Client: The target is Cu-Zn superoxide dismutase, with this sequence: MKCKIIAAIAMLTAASCGYAAEQEVPMNLVSADGKEVSIGKITIQETPYGLLFTPALHSLSEGIHGFHVHEKGNCAPALKDGKPVAALSAGGHFDPKNTGKHLGPWSPDGHLGDLPALFVTHDGKANYPVLAPRLNSLKEIKGRSLMLHAGGDNHHDHPEPLGGGGARMACGIIQ
The starting design is a 70-residue minibinder: HKSEEKKEKIFLQMLIIYSLFQQMIFQLKFLKKNAKGGKITPELIKRNFKHIVLLAKFTFKLIEELEELL

Backbone model:
């Protein structure tokens, strides 16, 4: 580890220097035509309680957005029924145990990549950290992607599949 | 050094506890939005509050552990 963590708990401004293992993931708005627009970054930090995801994002719509680790580290569009779909190359939610279920970050029985949703304030920014208690090491998600969805997440496959997140809105590759 | 490491552990734990409380608040806001939109069912309420209860139990455990660090 090169630097100690300097945490300004009251300010939530992230120090660029890491404690133990830490990684920054640049995030971009994604579209079906492949254009990407930078909206900031998410810092992932290993903690004794799981991985802590600290967003520093902007230019998002206000509200709760589904947030997940996707299987593949590829944010490019791909074709579905002959039509390009934003960030489809990322594959589905990271599910190494092949559970096939969207049950949220606290259930042992669903996708491992299902994270707590991110909150975007009225000014289009996301700055509130979330803890993923079922992920313990950056190695578990290296080479995967982070995805932010247009809709929210009720942490279940009903009434909408995959928590109701819908379209893929922003994506970043976890190097 | 040892005193500096202890301060760093305390600050990290406080940040995590803060994030967990925010997650509970945001999950409740999401449930309220669904209720306003007419998209709420008894099953949705049960699932959301089950997750909130698990999150709250974990949060209180971390608060107890923080007290032991002090």
Where do they meet?

Consultant: The binder's first helix runs from target Thr47, Tyr49 and Leu52 across Leu131 and Tyr128 to Ile64. Its second helix lies against target Tyr49, Trp106 and the loop around His155. All structures and binding changes here come from a computational model assessing predicted interfaces, not from measurement.

Client: What happens with E8Q and L20W in the binder's first helix?

Consultant: Predicted affinity decreases sharply. Binder Glu8 has no lasting contact, whereas Leu20 nestles against target Trp106 and Leu131. The variant cannot be placed reliably, so its contacts are unknown. A bulky tryptophan may crowd that hydrophobic spot, though the changes are not tested separately.

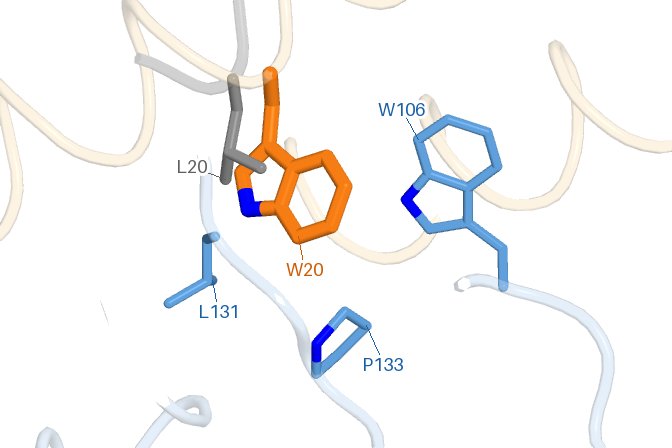
L20W near target Trp106, Leu131 and Pro133, with the old side chain gray, the new one orange and target residues blue. Here and below, any dashes link polar atoms that lie close in one sampled model; the text follows the consensus of the predictions, so the two can differ.

Client: How about L12I with M14Q?

Consultant: Predicted affinity is essentially unchanged, and the parent sequence stays. Binder Ile12 rests on target Thr47 as leucine does, and position 14 makes no steady contact with either side chain. Both positions seem to tolerate these swaps.

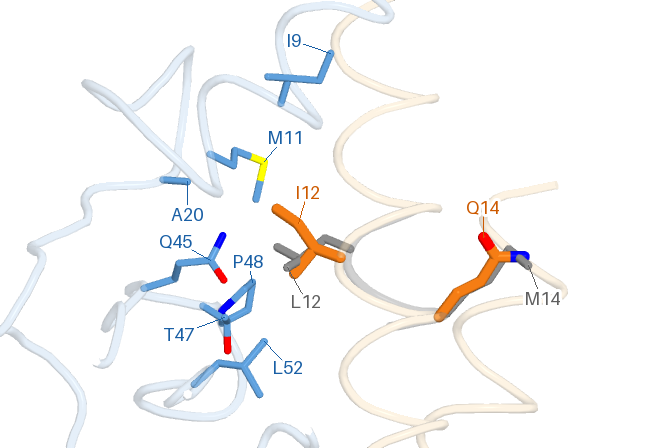
L12I and M14Q, with target residues including Gln45, Thr47, Pro48 and Leu52.

Client: And E8S, I16W and R47T together?

Consultant: The modelled interaction gets much weaker, and no dependable bound arrangement emerges. In the parent sequence, Ile16 fits against target Thr47, Tyr49 and Leu52, while Arg47 touches target His156 and hydrogen-bonds to the His158 backbone. Position 8 is off the interface. Crowding by tryptophan or threonine's short reach could each be responsible.

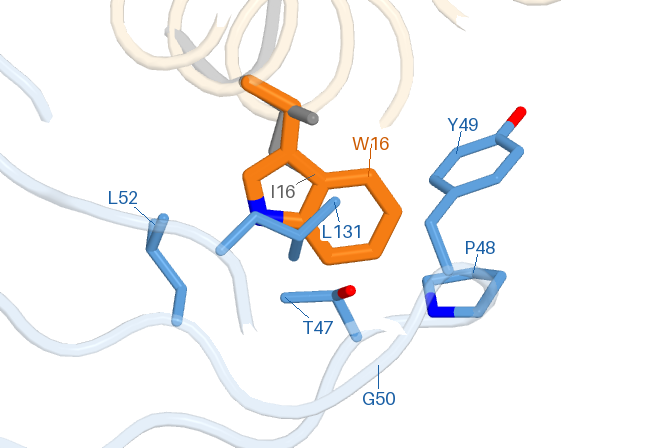
I16W, with the variant laid onto the earlier design's pose, near target Thr47, Tyr49, Leu52 and Leu131.

Client: What does F58V do in the second helix?

Consultant: This variant is predicted to bind more weakly. Binder Phe58 lies against target Tyr49, Trp106 and Leu131, but valine holds on to none of them, and the binder shifts. This single change suggests that the hydrophobic patch needs a side chain long enough to span it.

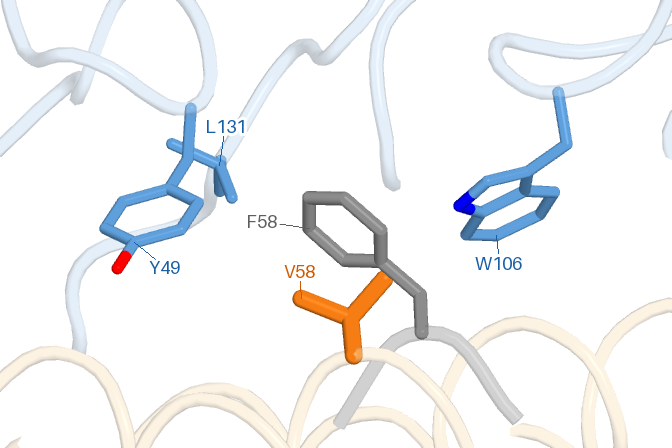
F58V beside target Tyr49, Trp106 and Leu131.

Client: What about E4L and Y18I?

Consultant: The score hardly moves, so neither is kept. Binder Glu4 only grazes target Lys4, and leucine makes no steady contact. Ile18 gives up tyrosine's packing on target Tyr128, while binder Leu54 picks up target Trp106. The ring at 18 appears dispensable.

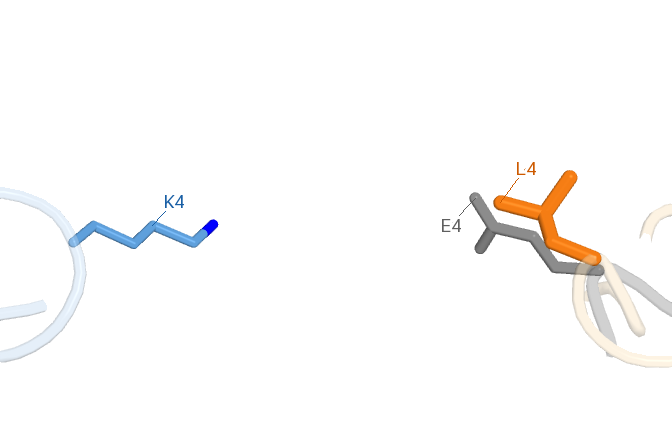
E4L and target Lys4.

Client: How do Q13M and Q23E fare?

Consultant: Predicted affinity increases, and this variant becomes the parent sequence. Binder Met13 keeps glutamine's packing on target Tyr49 without the hydrogen bond. Glu23 still touches target Pro116, but leaves Val130 and trades a hydrogen bond to the Leu131 backbone for one to Trp106. Methionine suits an aromatic face, and a carboxylate can accept a bond from an indole NH, so either could help.

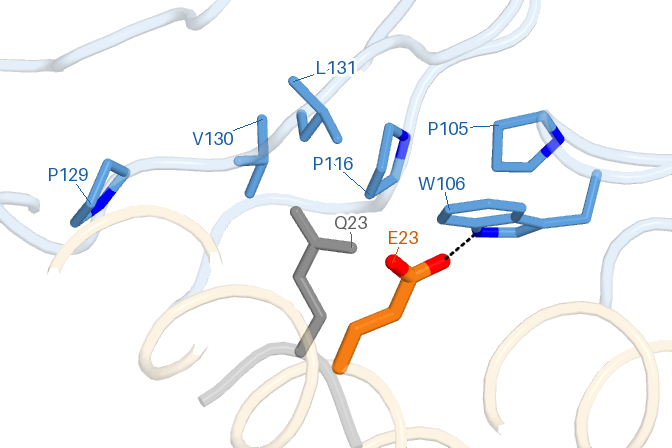
Q23E among target Trp106, Pro116, Val130 and Leu131.

Client: And F30Y?

Consultant: The modelled interaction gets stronger, so Tyr30 is carried forward. In the parent sequence, Phe30 touches target Asp153 and Asn154; tyrosine keeps those and also reaches Ile64 and Gly152. The added hydroxyl probably suits this polar loop, with its available backbone groups, while preserving the ring's packing.

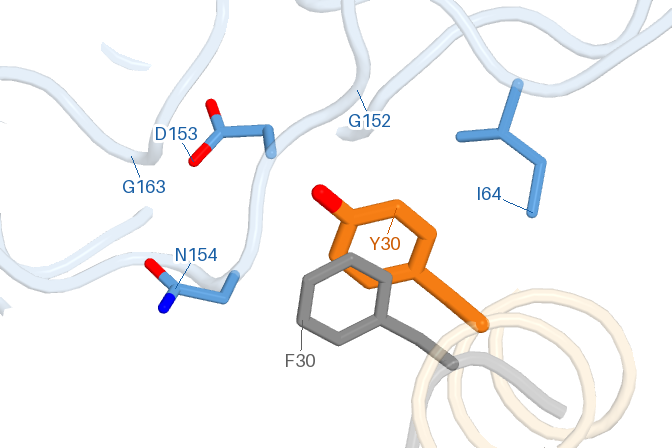
F30Y with target Ile64, Gly152, Asp153 and Asn154.

Client: What comes of F26H, R47H and N48Q?

Consultant: The variant is predicted to bind far more tightly and becomes the parent sequence. Binder His26 retains target Ile64 and Phe119 but lets go of Tyr128. Arg47's hydrogen bond to target His156 gives way to His47 bonds with the backbone of target Leu103 and His155. Binder Gln48 bonds to the backbone of target Asn154, which the shorter asparagine only brushes. Binder Lys39 also gains a salt bridge to target Glu160. Better anchoring to these loops is a plausible cause, but the credit belongs to the set.

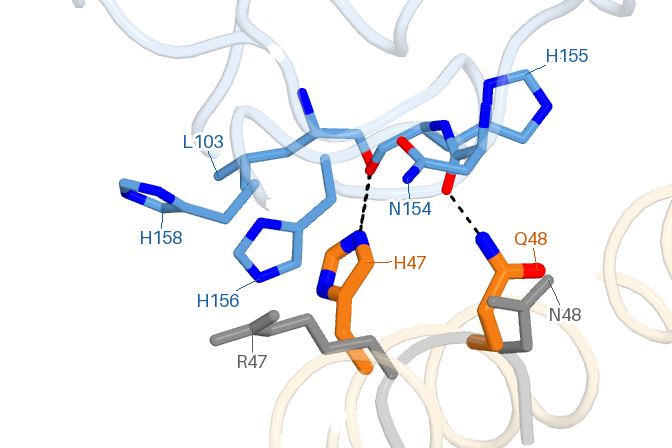
R47H and N48Q beside target Leu103, Asn154, His155, His156 and His158.

Client: What is the effect of N34A with L62V?

Consultant: It is far inferior by the score. Binder Ala34 loses a faint contact with target Asn154, and Val62 still meets target Tyr49, as leucine does. Farther away, the salt bridge to target Glu160 disappears, along with some packing on His155 and His156. The small local differences do not explain so large a drop.

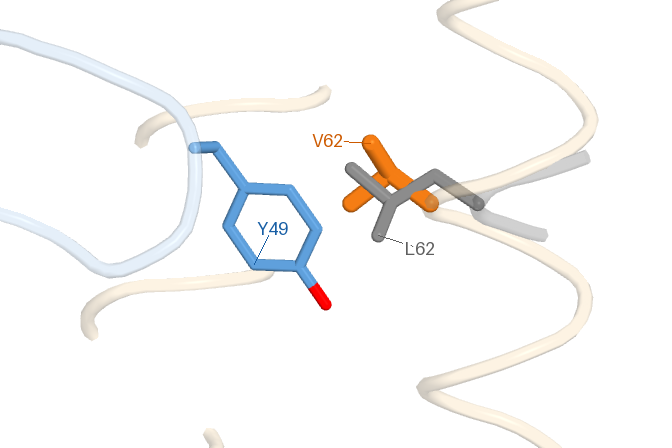
L62V next to target Tyr49.

Client: And E43G with L54F?

Consultant: Predicted affinity decreases steeply. Binder Glu43 only skims target His156, and glycine loses that touch; position 54 meets target Trp106 as either leucine or phenylalanine. Binder His47 loses its bond to the target Leu103 backbone, and binder Leu20 leaves target Leu131. Glycine may loosen the helix, or the larger ring may nudge it aside.

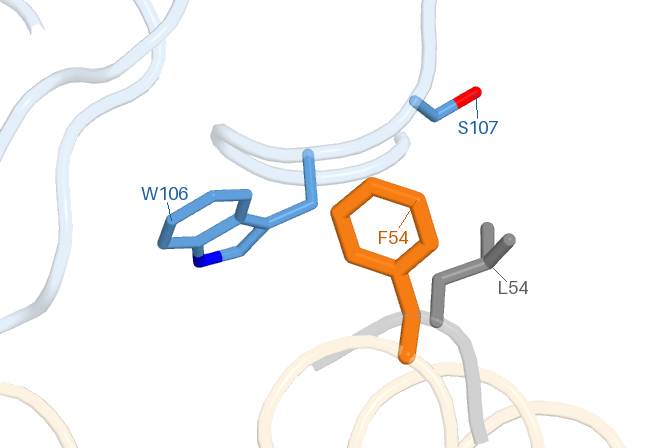
L54F beside target Trp106 and Ser107.

Client: How does Y18W with E23D compare?

Consultant: Predicted binding holds about level, leaving the parent sequence in place. Binder Trp18 adds target Pro129 to the existing Tyr128 contact. Asp23 keeps the hydrogen bond to target Trp106 and the contact with Pro116, but no longer packs on Trp106. The shorter acid appears adequate.

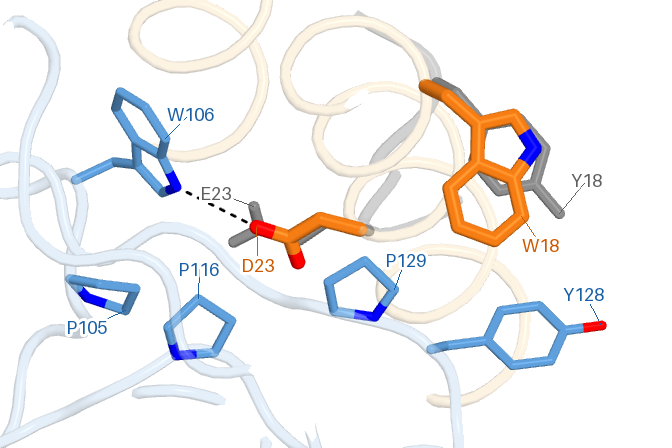
E23D and Y18W with target Trp106, Pro116, Tyr128 and Pro129.

Client: What about E23P and L54M?

Consultant: The modelled interaction is about as strong as before, and neither change is kept. Binder Pro23 touches target Trp106 but loses the hydrogen bond and Pro116; Met54 stays on Trp106 like leucine. The binder shifts, gaining contacts along target Tyr128 to Val130 while losing others. The bond from position 23 therefore seems replaceable, even though proline usually strains a helix.

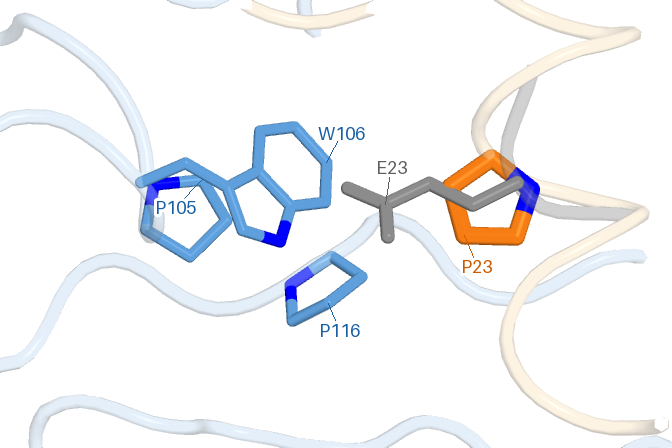
E23P near target Pro105, Trp106 and Pro116.

Client: And H26M with H47M?

Consultant: This variant is predicted to bind much more weakly. Binder Met26 covers target Ile64 and Phe119, as histidine does. Met47 retains target His156 but loses the backbone bonds to Leu103 and His155, which its side chain cannot donate. The salt bridge to target Glu160 also goes. Position 47 is the likelier cause, though it is not isolated.

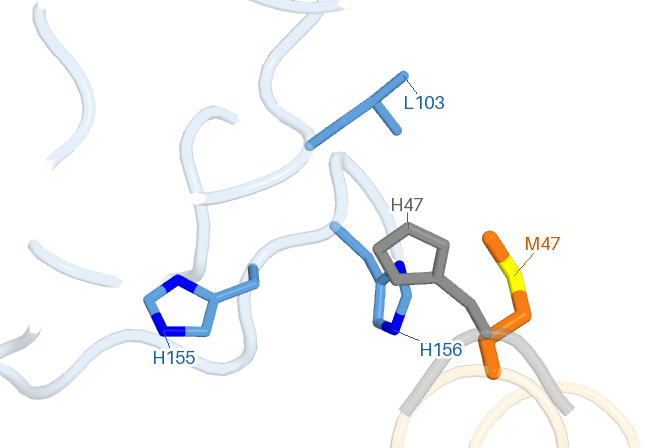
H47M with target Leu103, His155 and His156.

Client: What do M13V, L44A and H51L do?

Consultant: Predicted affinity stays much the same, so the parent sequence stands. Binder Val13 still touches target Tyr49, and Ala44 keeps target His156 but drops Asn154. Binder Leu51 retains target Trp106 and His155 and adds Ser107, giving up histidine's contacts with Gly104 and Pro105 and its bond to the Trp106 backbone. Nonpolar packing may be enough at 51.

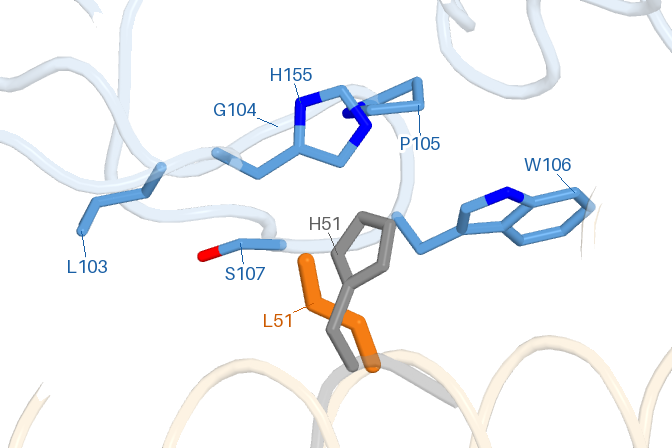
H51L among target Gly104, Pro105, Trp106, Ser107 and His155.

Client: How about Y18W with H26I?

Consultant: The score shows no real difference, and neither is adopted. Binder Trp18 again extends from target Tyr128 to Pro129, and Ile26 takes over histidine's contacts with target Ile64 and Phe119. Position 26 apparently needs neither a ring nor a polar group.

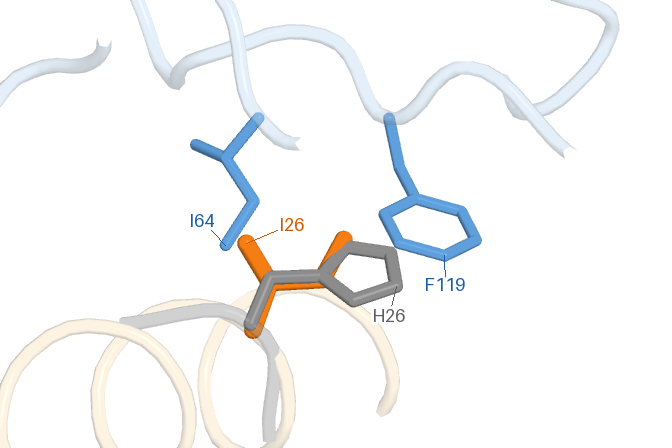
H26I against target Ile64 and Phe119.

Client: What happens with Q48T and F58Y?

Consultant: The modelled interaction gets far weaker. Binder Thr48 hardly reaches target Asn154, losing glutamine's backbone bond. Binder Tyr58 keeps target Trp106 but leaves Tyr49 and Leu131, perhaps because a hydroxyl fits poorly in that hydrophobic patch. The links to target Glu160 and the Leu103 backbone also break. Either change could contribute.

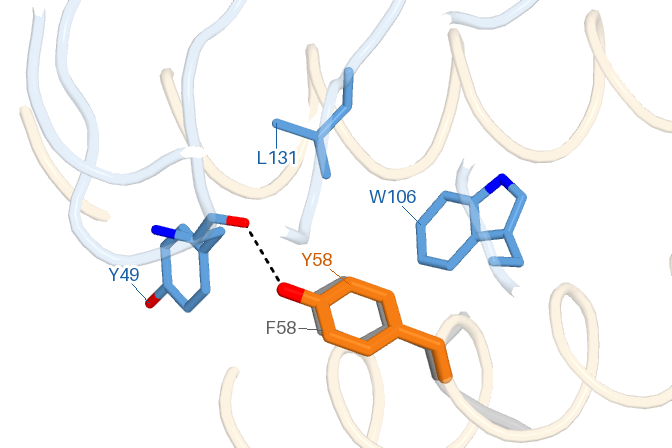
F58Y with target Tyr49, Trp106 and Leu131.

Client: And H26M with L62G?

Consultant: It is inferior by the score. Binder Met26 again preserves the contacts with target Ile64 and Phe119. Gly62 has no side chain to replace leucine's packing on target Tyr49, and binder Ile16 slips off target Leu131. Lost packing or a looser helix could explain it, but methionine may contribute too, since both variants carrying Met26 have lower predicted affinity.

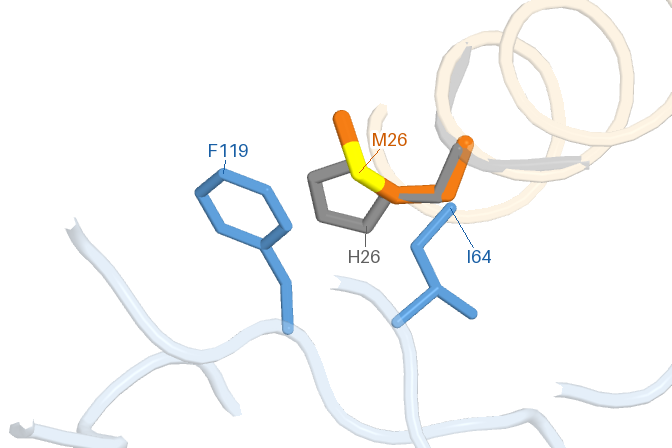
H26M beside target Ile64 and Phe119.

Client: Which design comes out best overall?

Consultant: The variant that combines Q13M, Q23E, F26H, F30Y, R47H and N48Q. It is predicted to bind far more tightly than the starting design, with a confidently modelled interface. Its sequence is: HKSEEKKEKIFLMMLIIYSLFQEMIHQLKYLKKNAKGGKITPELIKHQFKHIVLLAKFTFKLIEELEELL

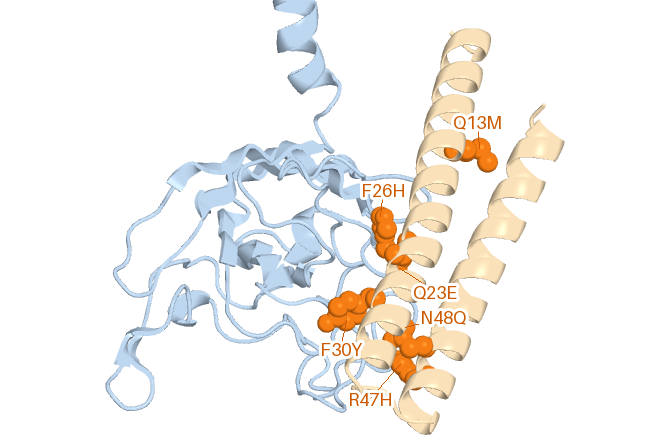
The whole final complex, with the target pale blue, the binder pale orange and side chains that differ from the start as orange spheres.

Client: So what does this target want from a binder?

Consultant: The predictions favor nonpolar packing on the patch around target Tyr49, Trp106 and Leu131. Binder Phe58 has the most direct support, with Ile16, Leu20 and Leu62 alongside it. At the target's polar loops, they favor side chains that reach the backbone: binder Tyr30, which in the final model hydrogen-bonds to target Gly152, His47 for target Leu103 and His155, and Gln48 for target Asn154. Of these, only Tyr30 is tested alone. The salt bridge from binder Lys39 to target Glu160 accompanies this arrangement and is missing from several variants predicted to be much weaker.

Binder positions 12, 13, 18, 23, 44 and 51 look more forgiving, and 26 accepts histidine or isoleucine. The clearest thing to avoid is shrinking Phe58 to valine. With less certainty, because the changes come in combinations, the predictions also disfavor tryptophan at 16 or 20, methionine at 26 or 47, threonine at 47 or 48, phenylalanine at 54, tyrosine at 58, valine at 62 and glycine in the second helix.